# Fitting a nanobody to a loop-rich patch on a bacterial peroxiredoxin

The surface this nanobody covers, on a bacterial thioredoxin-dependent peroxiredoxin, is made of two loops and the ends of their adjoining strands. It mixes aliphatic side chains with polar groups that can form hydrogen bonds.

Target sequence: MARGTRGIGAGDTAPDFTLPDQSGNRVRLRDRLGERVVVLYFYPKDDTPGCTAEACAFRDSHEVFAEAGAEVIGISSDSVDRHAAFAGRHELPFTLLSDKGGAVRKDYGVPSVLGLLPGRVTYVIDRQGTVRHVFNSMTVIDKHVKEALSVVRDLAAVED

Starting nanobody (VHH): EVQLVESGGGLVQPGGSLRLSCAASDYPGSDDAMGWYRQAPGKGREFVAAILGDLKLWYADSVKGRFTISRDNSKNTVYLQMNSLRAEDTAVYYCAAQPAQGINRIYWGQGTQVTVSS

The predicted pose of the binder on its target:
Amino acid sequence: MARGTRGIGAGDTAPDFTLPDQSGNRVRLRDRLGERVVVLYFYPKDDTPGCTAEACAFRDSHEVFAEAGAEVIGISSDSVDRHAAFAGRHELPFTLLSDKGGAVRKDYGVPSVLGLLPGRVTYVIDRQGTVRHVFNSMTVIDKHVKEALSVVRDLAAVED
Amino acid sequence: EVQLVESGGGLVQPGGSLRLSCAASDYPGSDDAMGWYRQAPGKGREFVAAILGDLKLWYADSVKGRFTISRDNSKNTVYLQMNSLRAEDTAVYYCAAQPAQGINRIYWGQGTQVTVSS
Repeated sequence: MARGTRGIGAGDTAPDFTLPDQSGNRVRLRDRLGERVVVLYFYPKDDTPGCTAEACAFRDSHEVFAEAGAEVIGISSDSVDRHAAFAGRHELPFTLLSDKGGAVRKDYGVPSVLGLLPGRVTYVIDRQGTVRHVFNSMTVIDKHVKEALSVVRDLAAVED
Repeated sequence: EVQLVESGGGLVQPGGSLRLSCAASDYPGSDDAMGWYRQAPGKGREFVAAILGDLKLWYADSVKGRFTISRDNSKNTVYLQMNSLRAEDTAVYYCAAQPAQGINRIYWGQGTQVTVSS
């Protein structure tokens, strides 16, 4: 595991995991790869303004990601029930995973901010499970979506 | 390389106020996290307050309602207004900054002494 001081980066194999989604269904990362590129984004907490803005931005681009062969998956340490309420309130069409205890966040090496909050990091993972893009920013919300989409489209173009 | 310089410390009576400043140089971006930690004699460094961008603030429970963190329009300087000071606030106060990009690295200033004594 290459998650020492720098965490998972481009070129690394994405750590696998199985976590419950907002409906309580168990979702394994490797089961979603192979047919689709996965845009996996870690965020601090449901129902905060920044996390709401980020989820809504991914929602608003949902069809474009899907047409480019990608699935968006959000992950935080909120409970299944909190994810269900959050997704319902904002009509989020994509999967939210509950990482209680933060084990998956630690496997990816997602940094904390000043020791206070889990970070906000977006990964684009290709169908072979290789990380192709990492973007870490607590504040530049729209770049999480825009850069992920650009990489997804680049991957789709190579496949053609 | 980011360099942080604190100022504004000093001796003050209980119930008094001080305003700390932290000027940053070579700062790559305006959306970085900045904050204050403190270290009393014989204790570890503890969190006091932080600001992430212009809108997100955190405070330690022990200072909430008494301390206010703010950032000026240049965004290269962060302030800590400390009101209703108590003896337990006596410590060296360190400015911290964490760039928005890259590995989890925190830059520290050299510290400024705050002493609350009657």

One stretch of the target contributes P111, S112, V113, L114, L116, L117, G119 and R120, and the other runs from N136 to V140. Numbering is sequential along each chain and follows no antibody scheme. All the structures here are computer models, and the effects on binding are predicted from them, not measured. Each mutant is built on the running best and compared with it.

## CDR1 and the CDR3 loop

The first mutant combines G35→P in CDR1 with A100→G, I103→N and N104→Q in CDR3. The starting nanobody has no reliable placement on the target, so the old residues have no contacts to describe. Predicted affinity is lower, and the mutations are dropped. The mutant cannot be placed reliably either, leaving no way to tell which change is responsible.

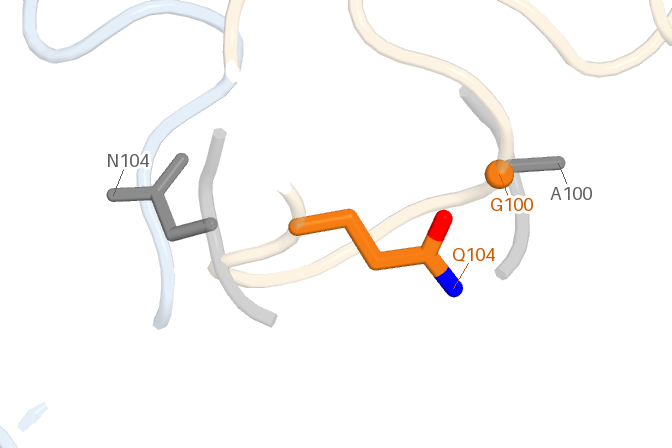
N104→Q and A100→G, with the old binder laid onto the new pose and no target residue near enough to draw; close-ups show old side chains in gray, new ones in orange and target residues in blue. The close-ups each come from a single predicted structure, whose polar contacts are dashed; the text counts only contacts that most of the models share.

G35→S alone adds a small hydroxyl side chain at a position that still has no known partner. The predicted effect is negative. The binding mode remains uncertain, so contacts offer no explanation, and glycine stays.

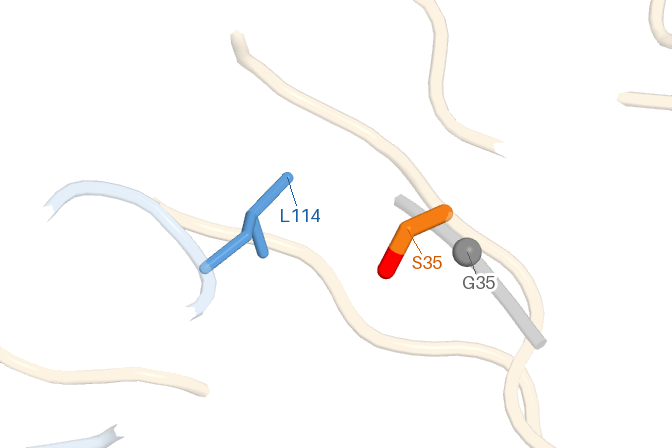
G35→S, shown with target L114.

In CDR3, G102→I swaps a flexible glycine, also without defined contacts, for a branched hydrophobic residue. Predicted affinity hardly moves. No trustworthy pose emerges, and the starting sequence remains the running best.

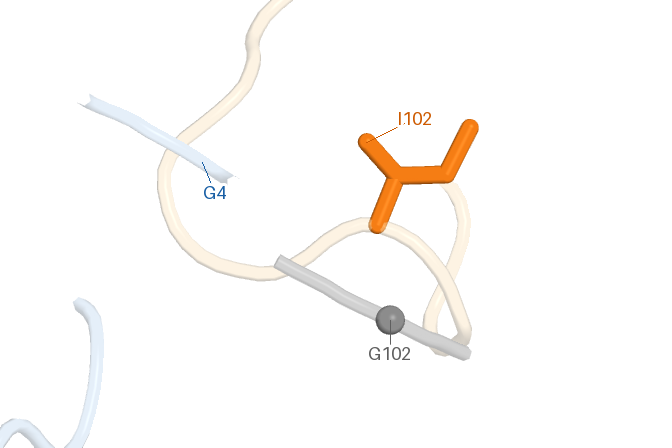
G102→I, shown with target G4.

## CDR2 and CDR3 together

The next mutant joins W58→L in CDR2 to A100→L, Q101→E and I103→L in CDR3. None of the old residues has an established contact. Predicted affinity is higher, and all four mutations enter the running best.

There is now an interface to read. Binder L58 rests against target L116, binder L100 against target V113 and M138, and binder L103 against target P111. Binder E101 only grazes target T139 and V140. Matching leucines to nonpolar side chains shields both from water, which plausibly helps the nanobody settle here. Because the mutations arrive together, none can take individual credit.

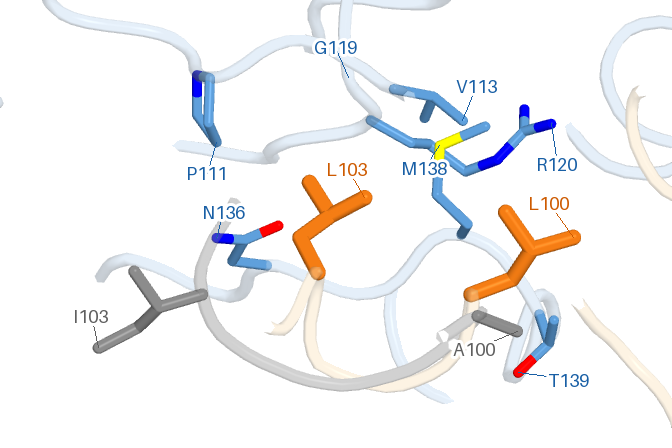
A100→L and I103→L, with the old binder laid onto the new pose, among target residues including P111, V113, N136 and M138.

N104→D puts a negative charge on a CDR3 residue that has no consistent contact with the target. The predicted effect is positive, and D104 is carried forward. The aspartate has no regular partner either, but the backbone of binder G102 gains a hydrogen bond to target N136. The benefit may therefore be indirect, through a change in how the loop sits.

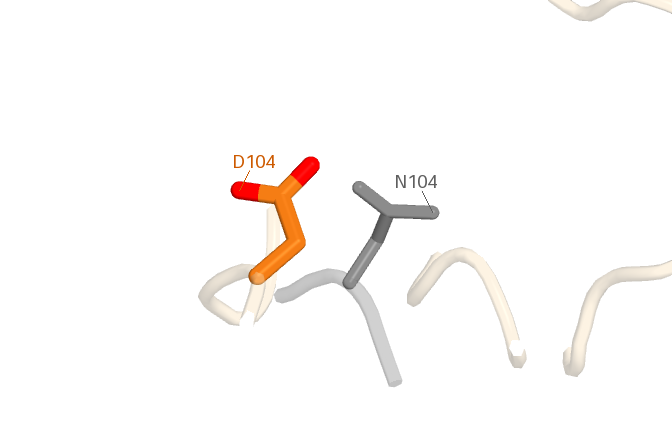
N104→D, with no target residue close enough to draw.

## CDR2 and CDR1 side chains

L52→F enlarges a CDR2 residue that lies against target L114, L116 and L117. Predicted affinity comes out lower, so leucine stays. The phenylalanine keeps those neighbors and also reaches target V113, so lost contacts do not explain the result. A flat, rigid ring may simply fit this aliphatic surface less well, even while touching more of it.

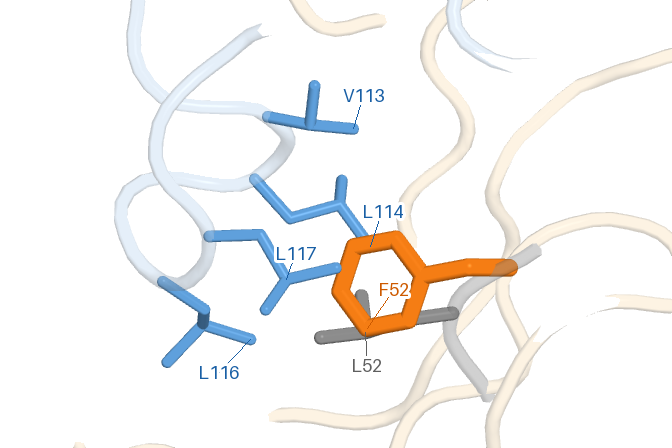
L52→F beside target V113, L114, L116 and L117.

In CDR1, P28→T replaces a proline that makes no lasting contact with the target. The predicted effect is roughly neutral, and the running best keeps P28. Threonine finds no partner either, as might be expected of a position outside the interface.

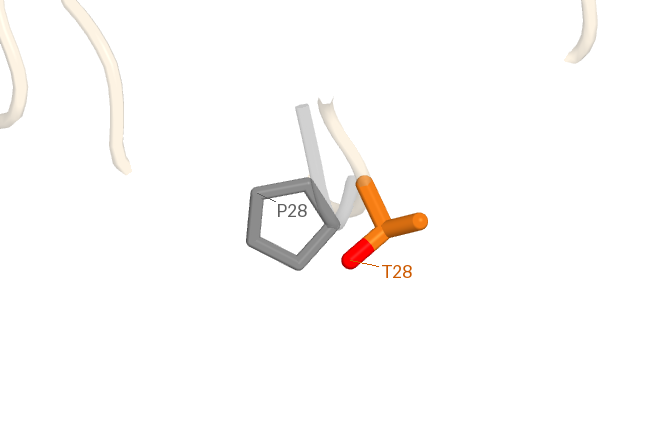
P28→T, with the old binder laid onto the new pose and no target residue within drawing range.

## CDR3 along the N136 to V140 stretch

E101→P changes a binder residue that brushes target S137, T139 and V140. This mutant has lower predicted affinity and is set aside.

The pose shifts, leaving P101 in faint contact with target N136. Binder L100 loses its packing against target V113 and M138, and the hydrogen bond from the binder's G102 backbone to target N136 disappears. Binder D31 picks up hydrogen bonds to target S137 and T139, apparently without making up the loss. Proline restricts the backbone and has no amide hydrogen, so it probably reshapes the loop. A residue with little contact of its own can still matter to where its neighbors land.

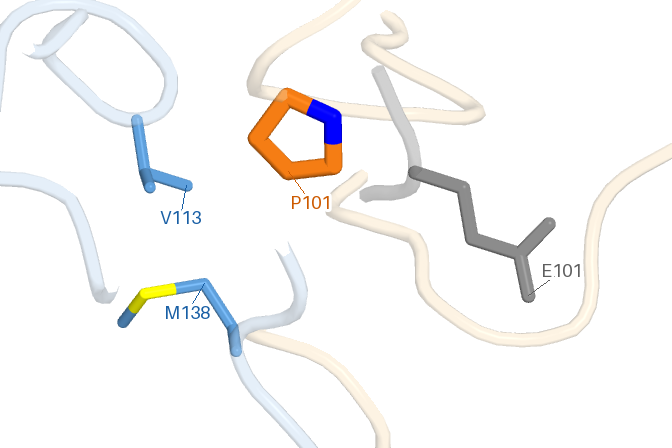
E101→P, with the old binder laid onto the new pose and target V113 and M138 drawn.

G102→N adds a side chain to the glycine whose backbone hydrogen-bonds with target N136. Predicted affinity is much higher, making this the new running best.

The asparagine itself only skims N136, but the residues around it gain hydrogen bonds. The backbone of binder E101 bonds to target S137, while binder D104 and the backbone of binder L103 both bond to target N136. Asparagine tolerates some of the turn geometries that suit glycine while being less flexible, so it may hold CDR3 in a shape that lines up with this strand.

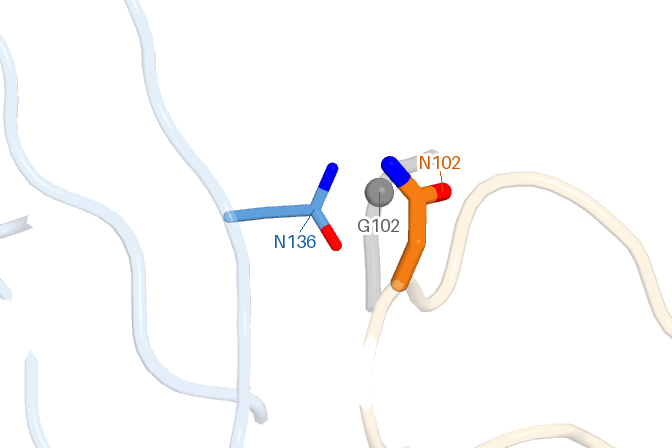
G102→N beside target N136.

N102→T then replaces that lightly touching asparagine with another small polar residue. The predicted effect is strongly negative, and N102 is retained.

Threonine grazes target N136 much as asparagine does, yet binder L103 and D104 lose their hydrogen bonds to it, and binder E101 no longer packs against target V140. Binder K56 also ends up near target K45, a pairing of like charges. The likely problem is that threonine, branched at its beta carbon, prefers a different backbone shape. Isoleucine is branched in the same way, but its neutral result at this position comes from a design with no settled interface to disrupt.

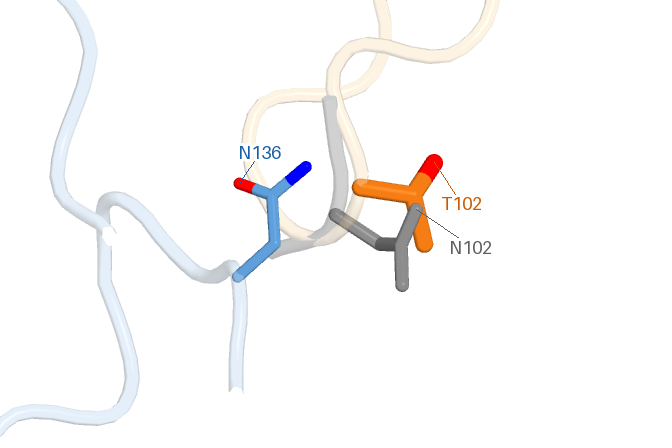
N102→T beside target N136.

## CDR2 against the leucine-rich loop

L52→F is tried again on the current running best, where the leucine packs against target L117. Once more, predicted affinity is lower and the mutation is dropped. The ring contacts target V113, L116 and L117, while binder L103 and D104 lose their hydrogen bonds to target N136. Extra bulk in CDR2 may nudge the nanobody enough to spoil the alignment of CDR3.

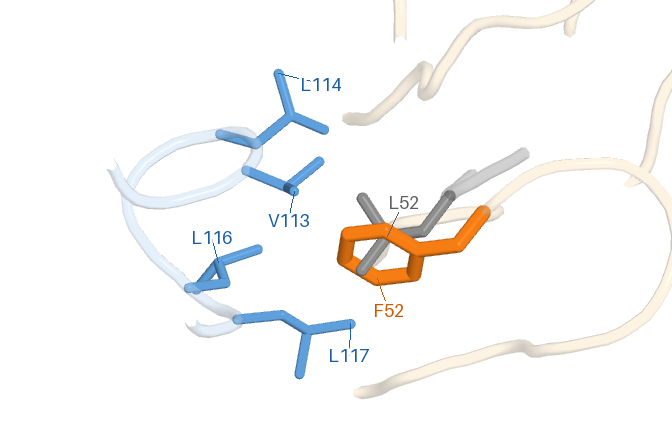
L52→F with target V113, L114, L116 and L117 drawn.

L52→I changes the branching of the same residue, the neighbor of target L117, without changing its size. Predicted affinity is about the same, so L52 remains. Isoleucine meets target V113 and L117, and binder K56 and L58 also come to rest on L117. Taken with the phenylalanine results, this suggests that a medium aliphatic side chain suits the position and that added contact need not help.

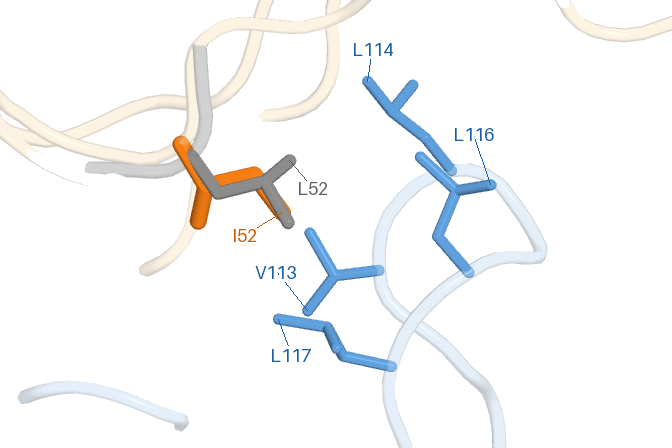
L52→I with target V113, L114, L116 and L117 drawn.

## Around target L114 and across the interface

M34→N in CDR1 comes paired with I106→V in CDR3. The methionine just reaches target L114, whereas the isoleucine packs against it. Their combined predicted effect is positive, and both join the running best. N34 and V106 each touch L114 only lightly, so the contacts do not account for the gain. Smaller residues might ease crowding or alter how the loops are supported, but neither mutation is tested alone.

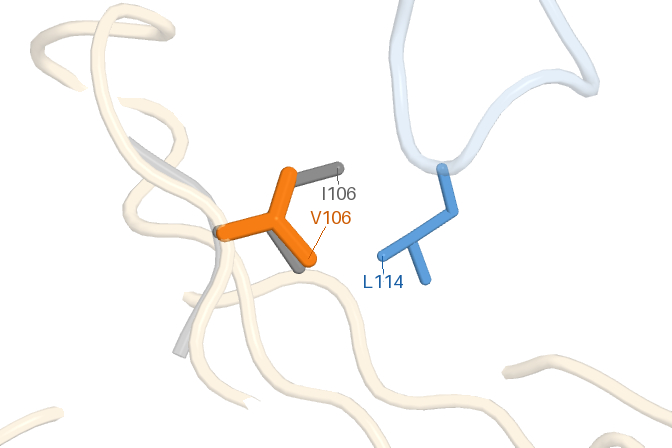
I106→V beside target L114.

Another mutant combines N34→Y and G35→S in CDR1, A50→E in CDR2 and A97→F in CDR3. Beforehand, binder N34 and G35 lightly touch target L114, binder A50 grazes target L116, and binder A97 has no regular target contact. Predicted affinity is far lower, and the running best is unchanged.

The mutant can no longer be placed with confidence. Every one of these mutations adds bulk, and the glutamate brings a charge near a nonpolar loop. Crowding and the cost of burying that charge are both plausible causes, though they cannot be separated here.

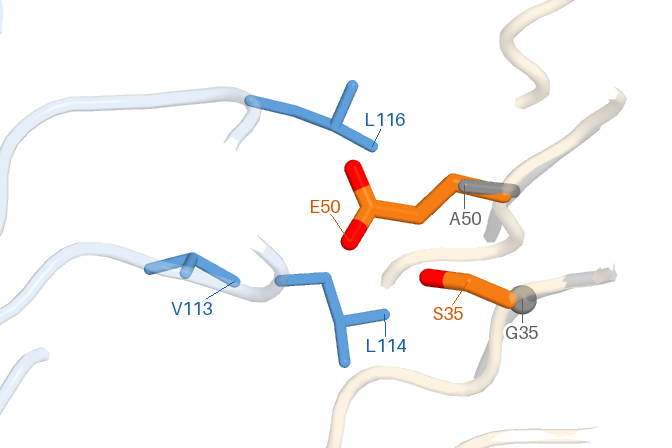
A50→E and G35→S, with the mutant laid onto the earlier design's pose beside target V113, L114 and L116.

G35→E, L58→I, E101→D and D104→Q are then made together. In the running best, binder G35 skims target L114 and binder L58 lies against target L116. Binder E101 packs against target V140 and makes a backbone hydrogen bond to target S137, while binder D104 bonds to target N136. The predicted effect is large and negative, so none of these mutations is kept.

Again there is no dependable pose. A charge beside target L114 could be costly, as could disturbing the CDR3 residues along the polar strand, but no single mutation can be blamed.

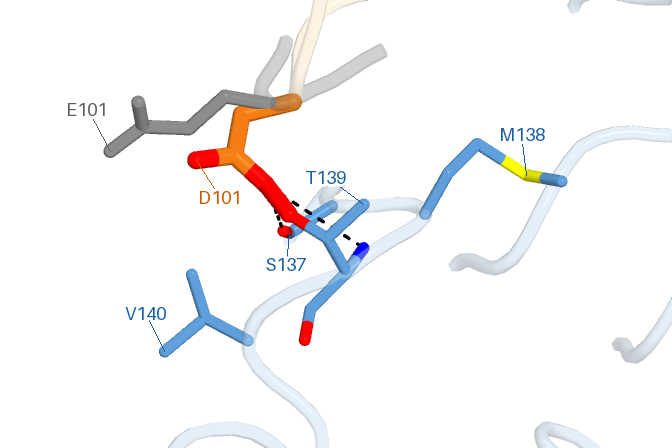
E101→D with target S137, M138, T139 and V140 drawn.

## The whole interface

The best design overall carries M34→N, W58→L, A100→L, Q101→E, G102→N, I103→L, N104→D and I106→V. Its predicted affinity is much higher than that of the starting nanobody, and its interface is modelled with confidence.

Final nanobody: EVQLVESGGGLVQPGGSLRLSCAASDYPGSDDANGWYRQAPGKGREFVAAILGDLKLLYADSVKGRFTISRDNSKNTVYLQMNSLRAEDTAVYYCAAQPLENLDRVYWGQGTQVTVSS

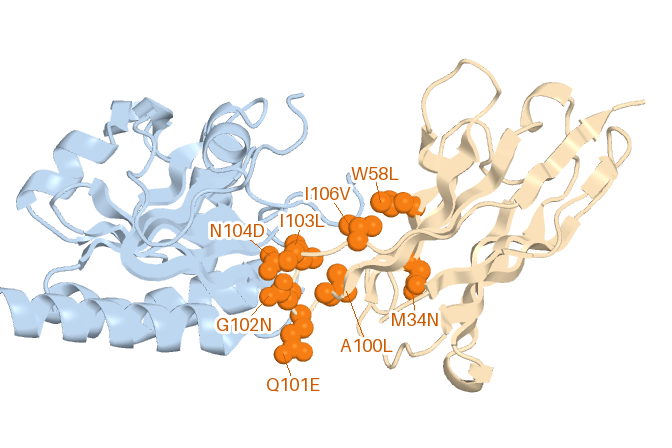
The final complex, with the target in pale blue, the binder in pale orange and the side chains that differ from the start as orange spheres.

The predictions favor a binder that covers the target's leucine-rich loop with nonpolar side chains. Binder A33 meets target L114, binder F47, L52 and L58 gather around target L116, and L52 also reaches target L117. In CDR3, L100 and L103 both bridge target V113 and M138, with L103 extending to target P111.

Hydrogen bonds complete the modelled fit. Binder Y37, in the framework, bonds to the backbone of target L114, and binder Q98 to the backbone of target S112 and L114. Like A33 and F47, these are never mutated, so their roles rest on the model alone. Along the other stretch, the backbones of binder L100, E101 and L103 bond to target M138, S137 and N136 respectively, and binder D104 also bonds to N136.

For this site, then, the predictions favor leucine or isoleucine at binder position 52, leucines as a group at 58, 100 and 103, aspartate at 104 and especially asparagine at 102, which appears to work through loop shape. They disfavor phenylalanine at 52, proline at 101 and threonine at 102. Glycine is the safest choice at 35, since every mutant that replaces it has lower predicted affinity. Added bulk or charge facing target L114 and L116 also looks worth avoiding, although the evidence on charge comes only from combined mutations.